Client: Which surface does my binder cover? The target is a PilZ domain-containing protein from Paenibacillus: MSVNNKRSFFRVEFQHPLCAELKIIDYEVIDPESKIVKAALVNLSAGGARFYTASPLPEEDHLLVELKFTAMGKEYKPVGTIARSILPEEGHYEYSAQFSLDETDTAALTGMLNQMSVKLRKTPVLTGCSFCTDEDLIGFKPL

My starting design is a 63-residue minibinder: MTKEELREWVFEQLKAEGYAENVAEGFGKGSLSNMRMFDKNKDVTDEEAEKVLEIILEYLRSR

The predicted pose of the binder on its target:
């Protein structure tokens, strides 16, 4: 097994998905409102996120996206590239994003996730966080 | 220029602007993925490359 130089980041697994607004960073704006997609984050680290959407994302190498969410009263909008679609399941399109953050933003997100993980041991949702509502979750299911 | 040359050129331009290596690498790699106007079978013109960089810099500066 060859040595892997990729960083390992502390990762939070959500029992209740964190809702984010996914913005495709599009260099040719045809319909700017269609570029924002709702995403349900199932896990999150300073290095990336795994999430699902109701509709497929464009199949482009290294699709550049911004994931905007609120956690513990603060807004975060890390930018990254879609690594790969994960095998789709009934009405969900699953993706992994690899974030492109400088060291300051990486440290801030890591610190927030460490604090969040402690609180999540007591309850699956927290105030000041954009956890998906029941209405959001229904919207991810096919009709 | 080739599409790989564009990714490398964007990376170098962003580093020259003072952006962190991880940021420059991510936006370099992603420089073509969202450009539906480009023919996937043709090289990128100098004008197209400069437009890509301009849009990326505008986004980064507005954050």
């Amino acid at each position: 097994m060859s040595v892997n130089n990729k960083r390992s980041f502390f990762r939070v697994e959500f029992q209740h998905p964190l809702c984010a607004e996914l913005k495709i960073i599009d260099y040719e704006v045809i319909d700017p409102e269609s570029k924002i997609v709702k995403a349900a984050l199932v896990n999150l680290s300073a290095g990336g996120a795994r999430f699902y959407t109701a509709s497929p994302l464009p199949e482009e190498d290294h699709l550049l996206v911004e994931l905007k969410f609120t956690a513990m009263g603060k807004e975060y909008k890390p930018v990254g590239t879609i690594a790969r679609s994960i095998l789709p399941e009934e009405g969900h399109y699953e993706y992994s994003a690899q974030f492109s953050l400088d060291e300051t933003d990486t440290a801030a997100l890591t610190g927030m996730l460490n604090q969040m993980s402690v609180k999540l041991r007591k309850t699956p949702v927290l105030t000041g966080c954009s956890f998906c509502t029941d209405e959001d979750l229904i919207g991810f299911k096919p009709l | 220029m080739t599409k790989e040359e564009l990714r490398e050129w964007v990376f170098e331009q962003l580093k020259a602007e003072g952006y962190a290596e991880n940021v420059a690498e991510g936006f370099g790699k992603g420089s073509l993925s969202n450009m539906r106007m480009f023919d996937k079978n043709k090289d990128v013109t100098d004008e197209e490359a400069e437009k890509v960089l301009e849009i990326i810099l505008e986004y980064l500066r507005s954050r």

Consultant: It covers a hydrophobic patch formed by the target's Ile25, Leu64 and Val79, bordered by Tyr27 and acidic residues such as Glu60, Glu66 and Asp102. All structures and binding outcomes here come from computation, not measurement.

Client: Is a binder with serine 33 to aspartate, lysine 40 to threonine and arginine 63 to histidine worth pursuing?

Consultant: No, predicted binding is far worse, with no reliable placement. Ser33 originally hydrogen-bonds to the target's backbone, while Lys40 and Arg63 pair with target Glu60 and Glu66. Making the binder more negative probably suits this acidic rim poorly.

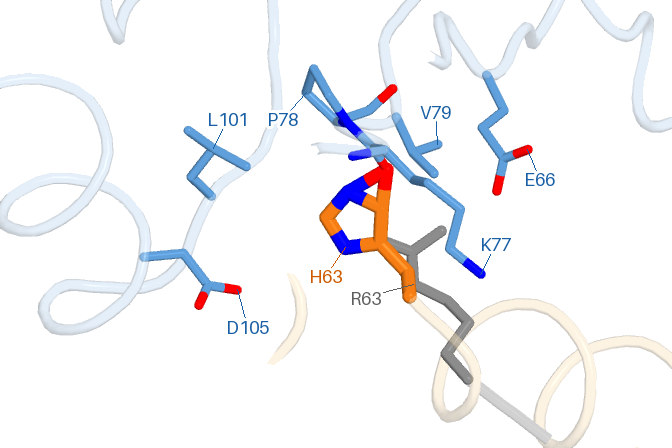
Arginine 63 to histidine near target Glu66 and Lys77, with old side chains gray, new ones orange and target residues blue. Dashes in these pictures mark polar contacts in a single prediction; the text goes by what most predictions agree on, which may be fewer bonds.

Client: Suppose I swap arginine 7 to lysine and arginine 36 to proline. Is that an upgrade?

Consultant: More of a wash, as predicted. Both arginines only graze the target; Lys7 still does, and Pro36 makes no lasting contact. The starting design remains the current lead.

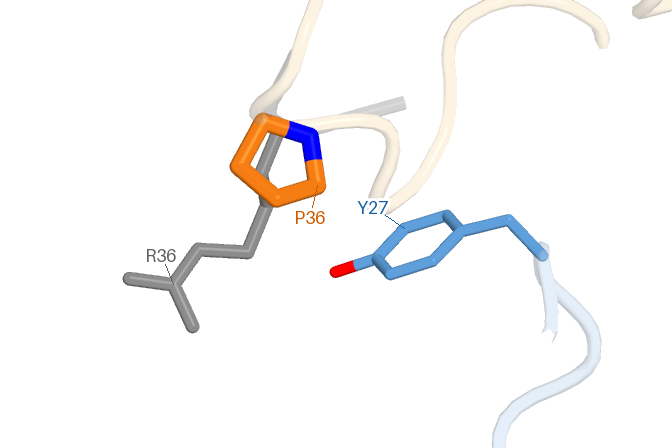
Arginine 36 to proline beside target Tyr27.

Client: True or false: valine 23 to alanine with serine 33 to glycine weakens binding.

Consultant: True, it is predicted to weaken, and the placement becomes uncertain. Alanine offers less to target Leu101 and Asp102, where valine rests. Glycine removes serine's hydrogen-bonding hydroxyl and may loosen the helix.

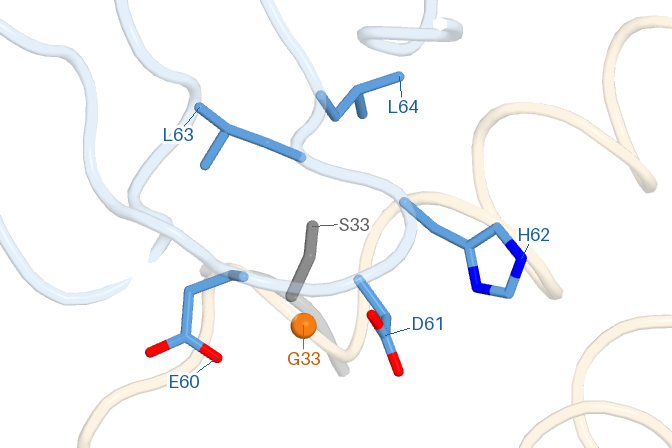
Serine 33 to glycine near target His62 and Leu64.

Client: I need at least the current lead's binding. Does valine 23 to tryptophan, serine 33 to asparagine and methionine 37 to asparagine clear that bar?

Consultant: No, the prediction falls far short, without a dependable pose. Larger side chains at 23 and 33 may crowd close contacts, and Met37 had been lying against target Glu28.

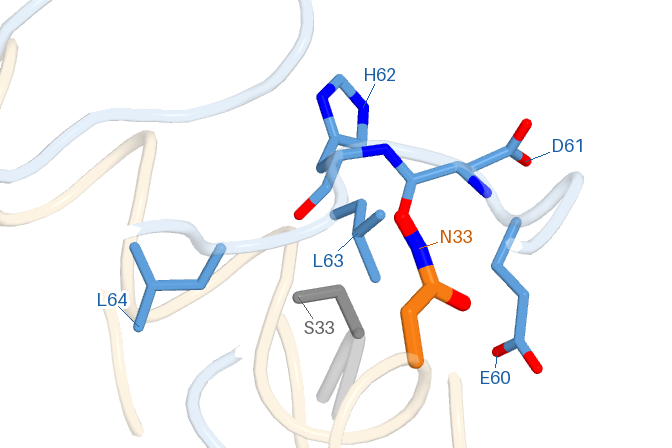
Serine 33 to asparagine near target His62 and Leu64.

Client: Does asparagine 34 to isoleucine with valine 52 to glycine enhance binding?

Consultant: Yes, it enhances predicted binding, and this becomes the current lead. Asn34 hydrogen-bonded to the backbone of target Ile25 and Leu64; Ile34 instead presses against Asp26 and Leu64. Binder Arg36 also gains a salt bridge to target Asp26. Position 52 makes no stable contact, so hydrophobic packing at 34 is the likelier cause.

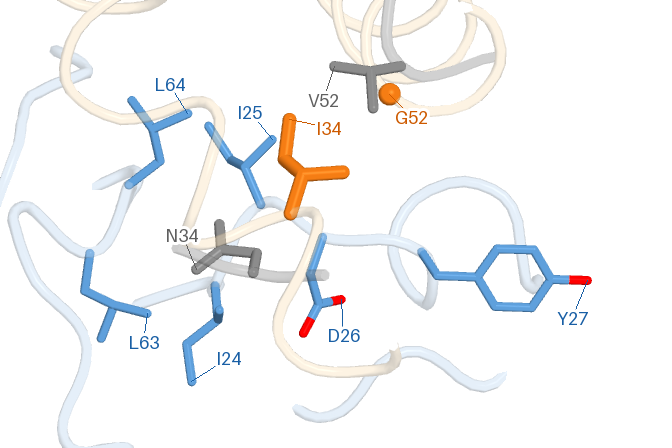
Asparagine 34 to isoleucine and valine 52 to glycine, with target Asp26 and Leu64.

Client: Is binding impaired by arginine 7 to glutamate, asparagine 22 to threonine and phenylalanine 27 to tryptophan?

Consultant: Yes, severely in the model. Trp27 keeps phenylalanine's partners, target Ile25, Leu64 and Val79, and Thr22 hydrogen-bonds to the target's backbone. Glu7 loses a faint contact, and binder Lys29 loses its bond to target Gln98. These contacts don't explain so large a drop.

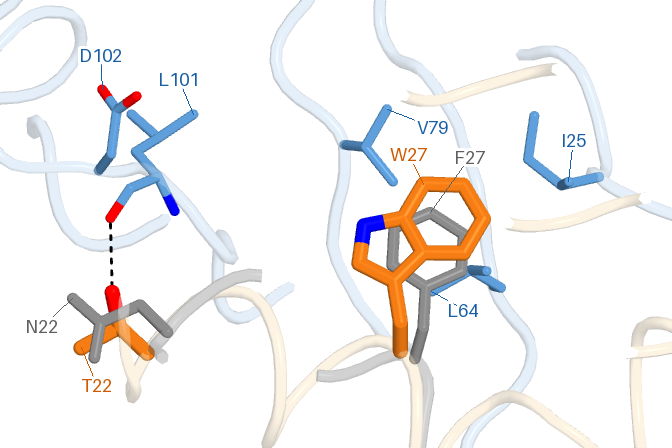
Phenylalanine 27 to tryptophan and asparagine 22 to threonine, with target Leu64, Val79 and Leu101.

Client: Is methionine 35 to leucine, methionine 37 to aspartate and glycine 52 back to valine worth pursuing?

Consultant: Yes, it is expected to bind better and takes over as the current lead. None of the new residues touches the target consistently, and Met37's contact with target Tyr27 disappears, as does binder Arg63's salt bridge. Replacing glycine might steady the third helix, but the contacts offer no explanation.

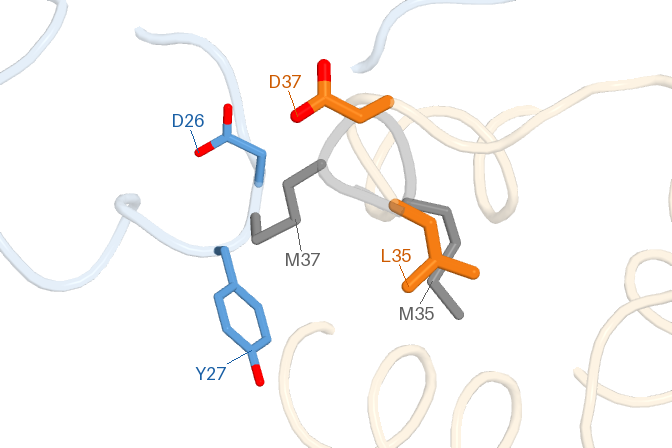
Methionine 37 to aspartate and methionine 35 to leucine near target Asp26 and Tyr27.

Client: Would valine 23 to leucine, glycine 30 to leucine and isoleucine 34 to tyrosine be an upgrade?

Consultant: No, a large predicted downgrade. The binder docks differently: Leu23 leaves target Leu101 and Asp102 for Val79, Gly80 and Ser100, Leu30 meets Ile25 and Leu64, and Tyr34 only brushes Tyr27. The added bulk probably cannot fit the original arrangement.

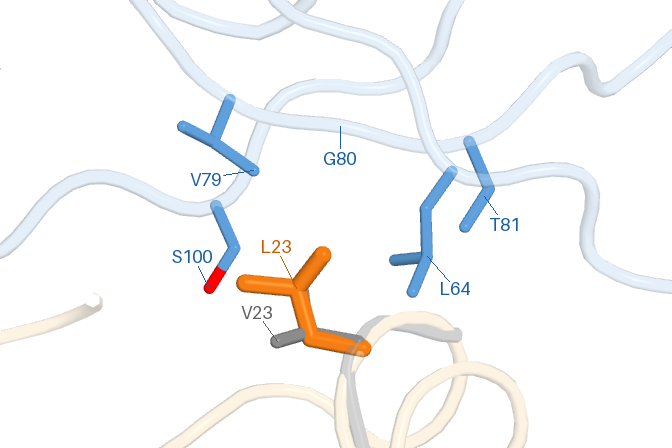
Valine 23 to leucine near target Val79 and Ser100, with the old binder laid onto the new pose.

Client: True or false: serine 33 to alanine with tyrosine 59 to phenylalanine weakens binding.

Consultant: False; predicted binding barely shifts, and the current lead stays. Hydrogen bonds to target Leu64 and Glu66 go, but Ala33 still touches Glu60 and Phe59 still covers Ile25, Glu66 and Val79. Binder Arg63 regains its salt bridge, perhaps compensating. Both hydroxyls appear dispensable.

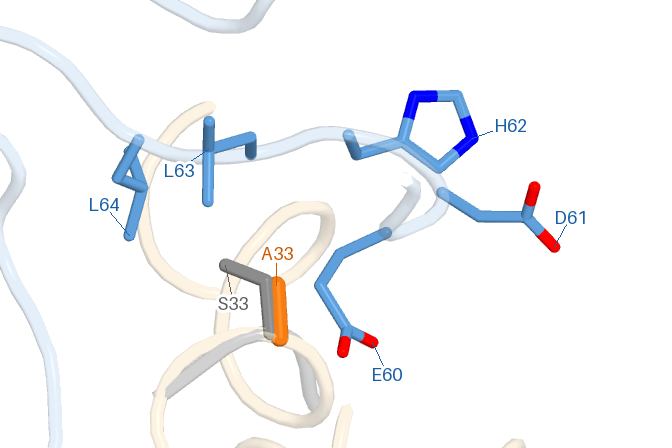
Serine 33 to alanine near target Glu60 and Leu64.

Client: Does asparagine 22 to phenylalanine, valine 23 to leucine and isoleucine 34 to phenylalanine at least match the current lead?

Consultant: No, it falls short in the prediction. Phe34 adds target Ile25 to isoleucine's partners and Phe22 reaches Asn4, but the binder shifts and Leu23 loses Leu101 and Asp102. Extra hydrophobic area seems no substitute for fit.

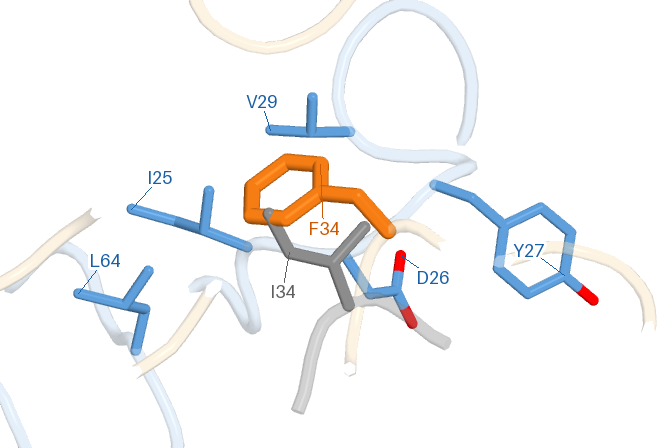
Isoleucine 34 to phenylalanine among target Ile25, Asp26 and Leu64.

Client: Does valine 23 to phenylalanine, isoleucine 55 to histidine and arginine 63 to methionine enhance binding?

Consultant: No, it sharply reduces computed binding. Phe23 and His55 keep the old partners and add target Ser100 and Asp26, respectively. Met63 loses arginine's hydrogen bond to the backbone of target Lys77. That loss, or crowding at 23, could outweigh the additions.

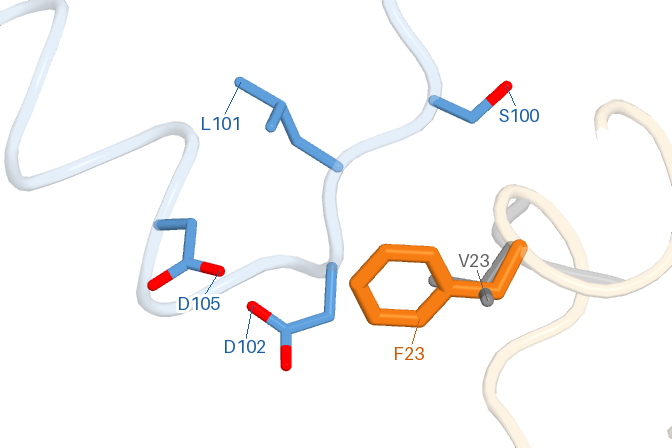
Valine 23 to phenylalanine beside target Ser100, Leu101 and Asp102.

Client: Is binding impaired by glutamate 21 to lysine, phenylalanine 27 to leucine and isoleucine 34 to histidine?

Consultant: Yes, heavily, the model says. Position 21 stays off the interface, but Leu27 no longer reaches target Ile25, and His34 gives up Leu64 while bonding to Ile25's backbone. Both changes plausibly leave the hydrophobic patch less well covered.

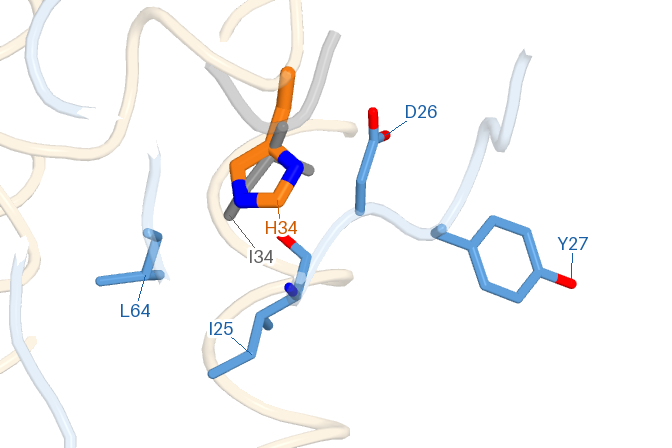
Isoleucine 34 to histidine near target Ile25, Asp26 and Leu64.

Client: Is arginine 36 to lysine with glutamate 58 to arginine worth pursuing?

Consultant: Not for binding, which is predicted to stay about the same. Lys36 trades the salt bridge with target Asp26 for contact with Tyr27, and Arg58 just skims Glu28. That bridge seems optional.

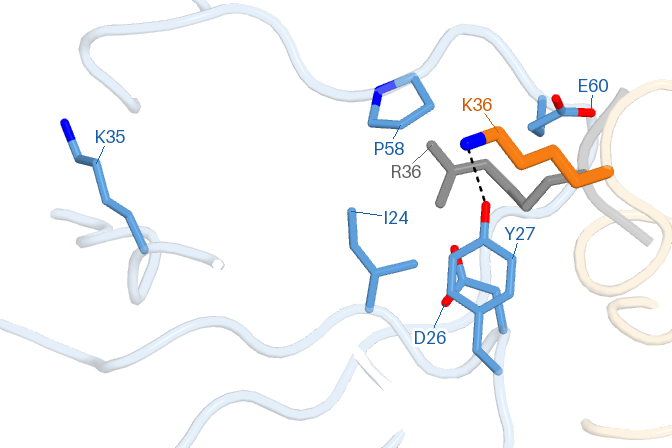
Arginine 36 to lysine near target Asp26 and Tyr27.

Client: Suppose I swap arginine 36 to serine, tyrosine 59 to asparagine and arginine 63 to glutamine. An upgrade?

Consultant: No, a steep modelled downgrade. Ser36 loses target Asp26, Gln63 bonds to Glu66 instead of Lys77, and Asn59 hardly reaches Ile25, Glu66 or Val79. Since phenylalanine was tolerated at 59, the missing ring is a likely contributor.

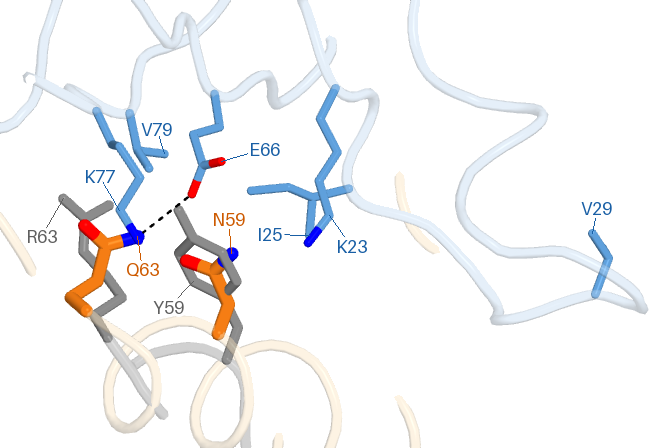
Tyrosine 59 to asparagine and arginine 63 to glutamine near target Glu66, Lys77 and Val79.

Client: True or false: isoleucine 34 to asparagine, leucine 35 to methionine and glutamate 58 to arginine weakens binding.

Consultant: True, it is predicted to be much weaker. Asn34 recovers its bond to target Ile25 but leaves Leu64, and binder Ser33 loses its bond there too. Met35 gains target Tyr27, while Arg58, tolerated earlier, sits clear. This again points toward isoleucine at 34.

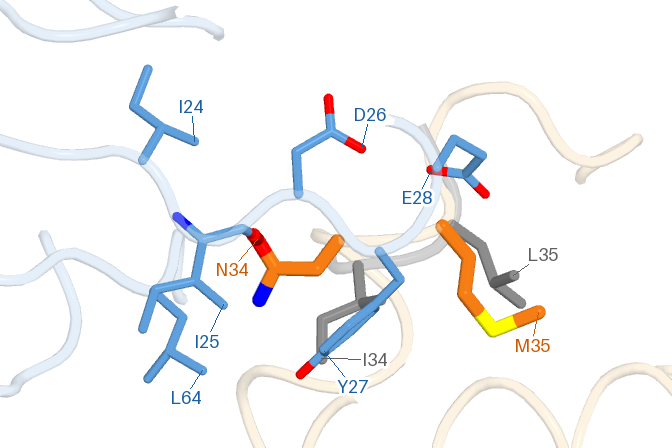
Isoleucine 34 to asparagine and leucine 35 to methionine near target Ile25, Tyr27 and Leu64.

Client: Does glycine 26 to tyrosine, phenylalanine 27 to valine and arginine 36 to glutamate measure up to the current lead?

Consultant: No, predicted binding is far below it, and the pose is unreliable. Gly26 lies close to target Leu64, Thr81 and Ser100, probably leaving no room for a ring. Val27 offers less hydrophobic cover, and Glu36 could repel target Asp26.

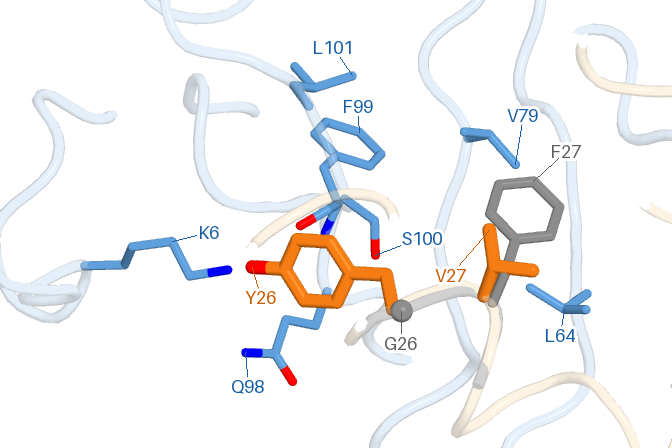
Glycine 26 to tyrosine and phenylalanine 27 to valine near target Leu64, Val79 and Ser100, with the variant laid onto the earlier pose.

Client: Does alanine 20 to serine, lysine 29 to leucine and glutamate 58 to valine enhance binding?

Consultant: Yes, predicted binding improves, making this the current lead. Ser20 stays against target Asp102. Leu29 keeps His62 but gives up Thr81 and Gln98, and Val58 reaches Ile30, where glutamate had no steady partner. Hydrophobic contact at the edges may help, though no single change can be credited.

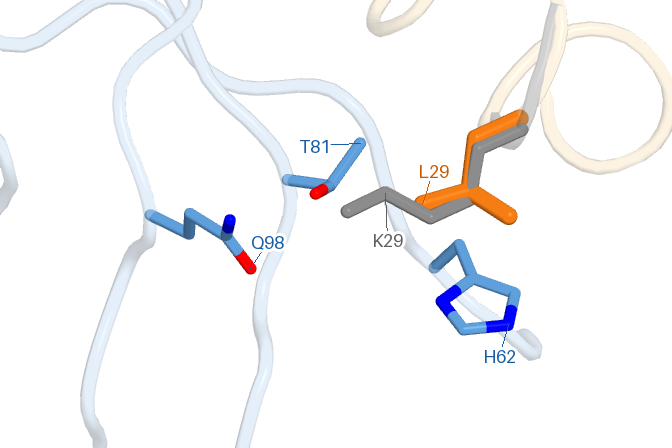
Lysine 29 to leucine near target His62, Thr81 and Gln98.

Client: Is binding impaired by leucine 29 to serine, glycine 30 to methionine and leucine 35 to glutamate?

Consultant: Yes, greatly in the prediction, with no trustworthy placement. Serine offers little to target His62, methionine may crowd Leu64 and Thr81, and glutamate adds negative charge near an acidic loop.

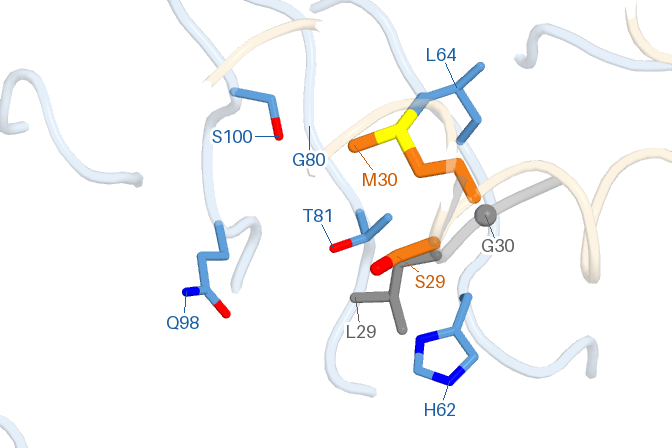
Glycine 30 to methionine and leucine 29 to serine near target His62, Leu64 and Thr81.

Client: Which design is best overall?

Consultant: The one carrying Ser20, Leu29, Ile34, Leu35, Asp37 and Val58. It is predicted to bind far better than the start, with a confidently modelled interface: MTKEELREWVFEQLKAEGYSENVAEGFGLGSLSILRDFDKNKDVTDEEAEKVLEIILVYLRSR

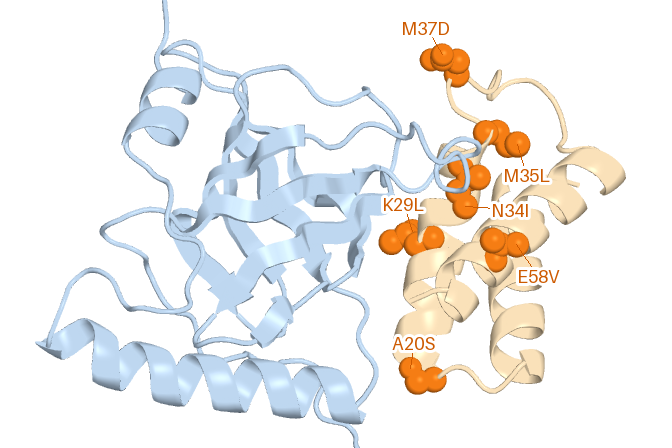
The final complex, target pale blue and binder pale orange, with side chains that differ from the start as orange spheres.

Client: What does this target want from a binder?

Consultant: The predictions favor a snug hydrophobic center: binder Phe27, Ile34 and an aromatic ring at 59 over target Ile25, Leu64 and Val79, with Val23 against Leu101 and Asp102. Around it, they favor binder Ile55 on target Tyr27, Leu29 on His62, Val58 on Ile30, and Arg63 bonded to Lys77's backbone. Binder Arg36 and Lys40 complement the acidic rim, although individual salt bridges can be spared.

They favor keeping glycine at 26 and 30 and serine or alanine at 33. They argue against bulk at those sites, resizing 23 or 27, and polar or aromatic residues at 34. Because the changes came in groups, each preference remains an inference.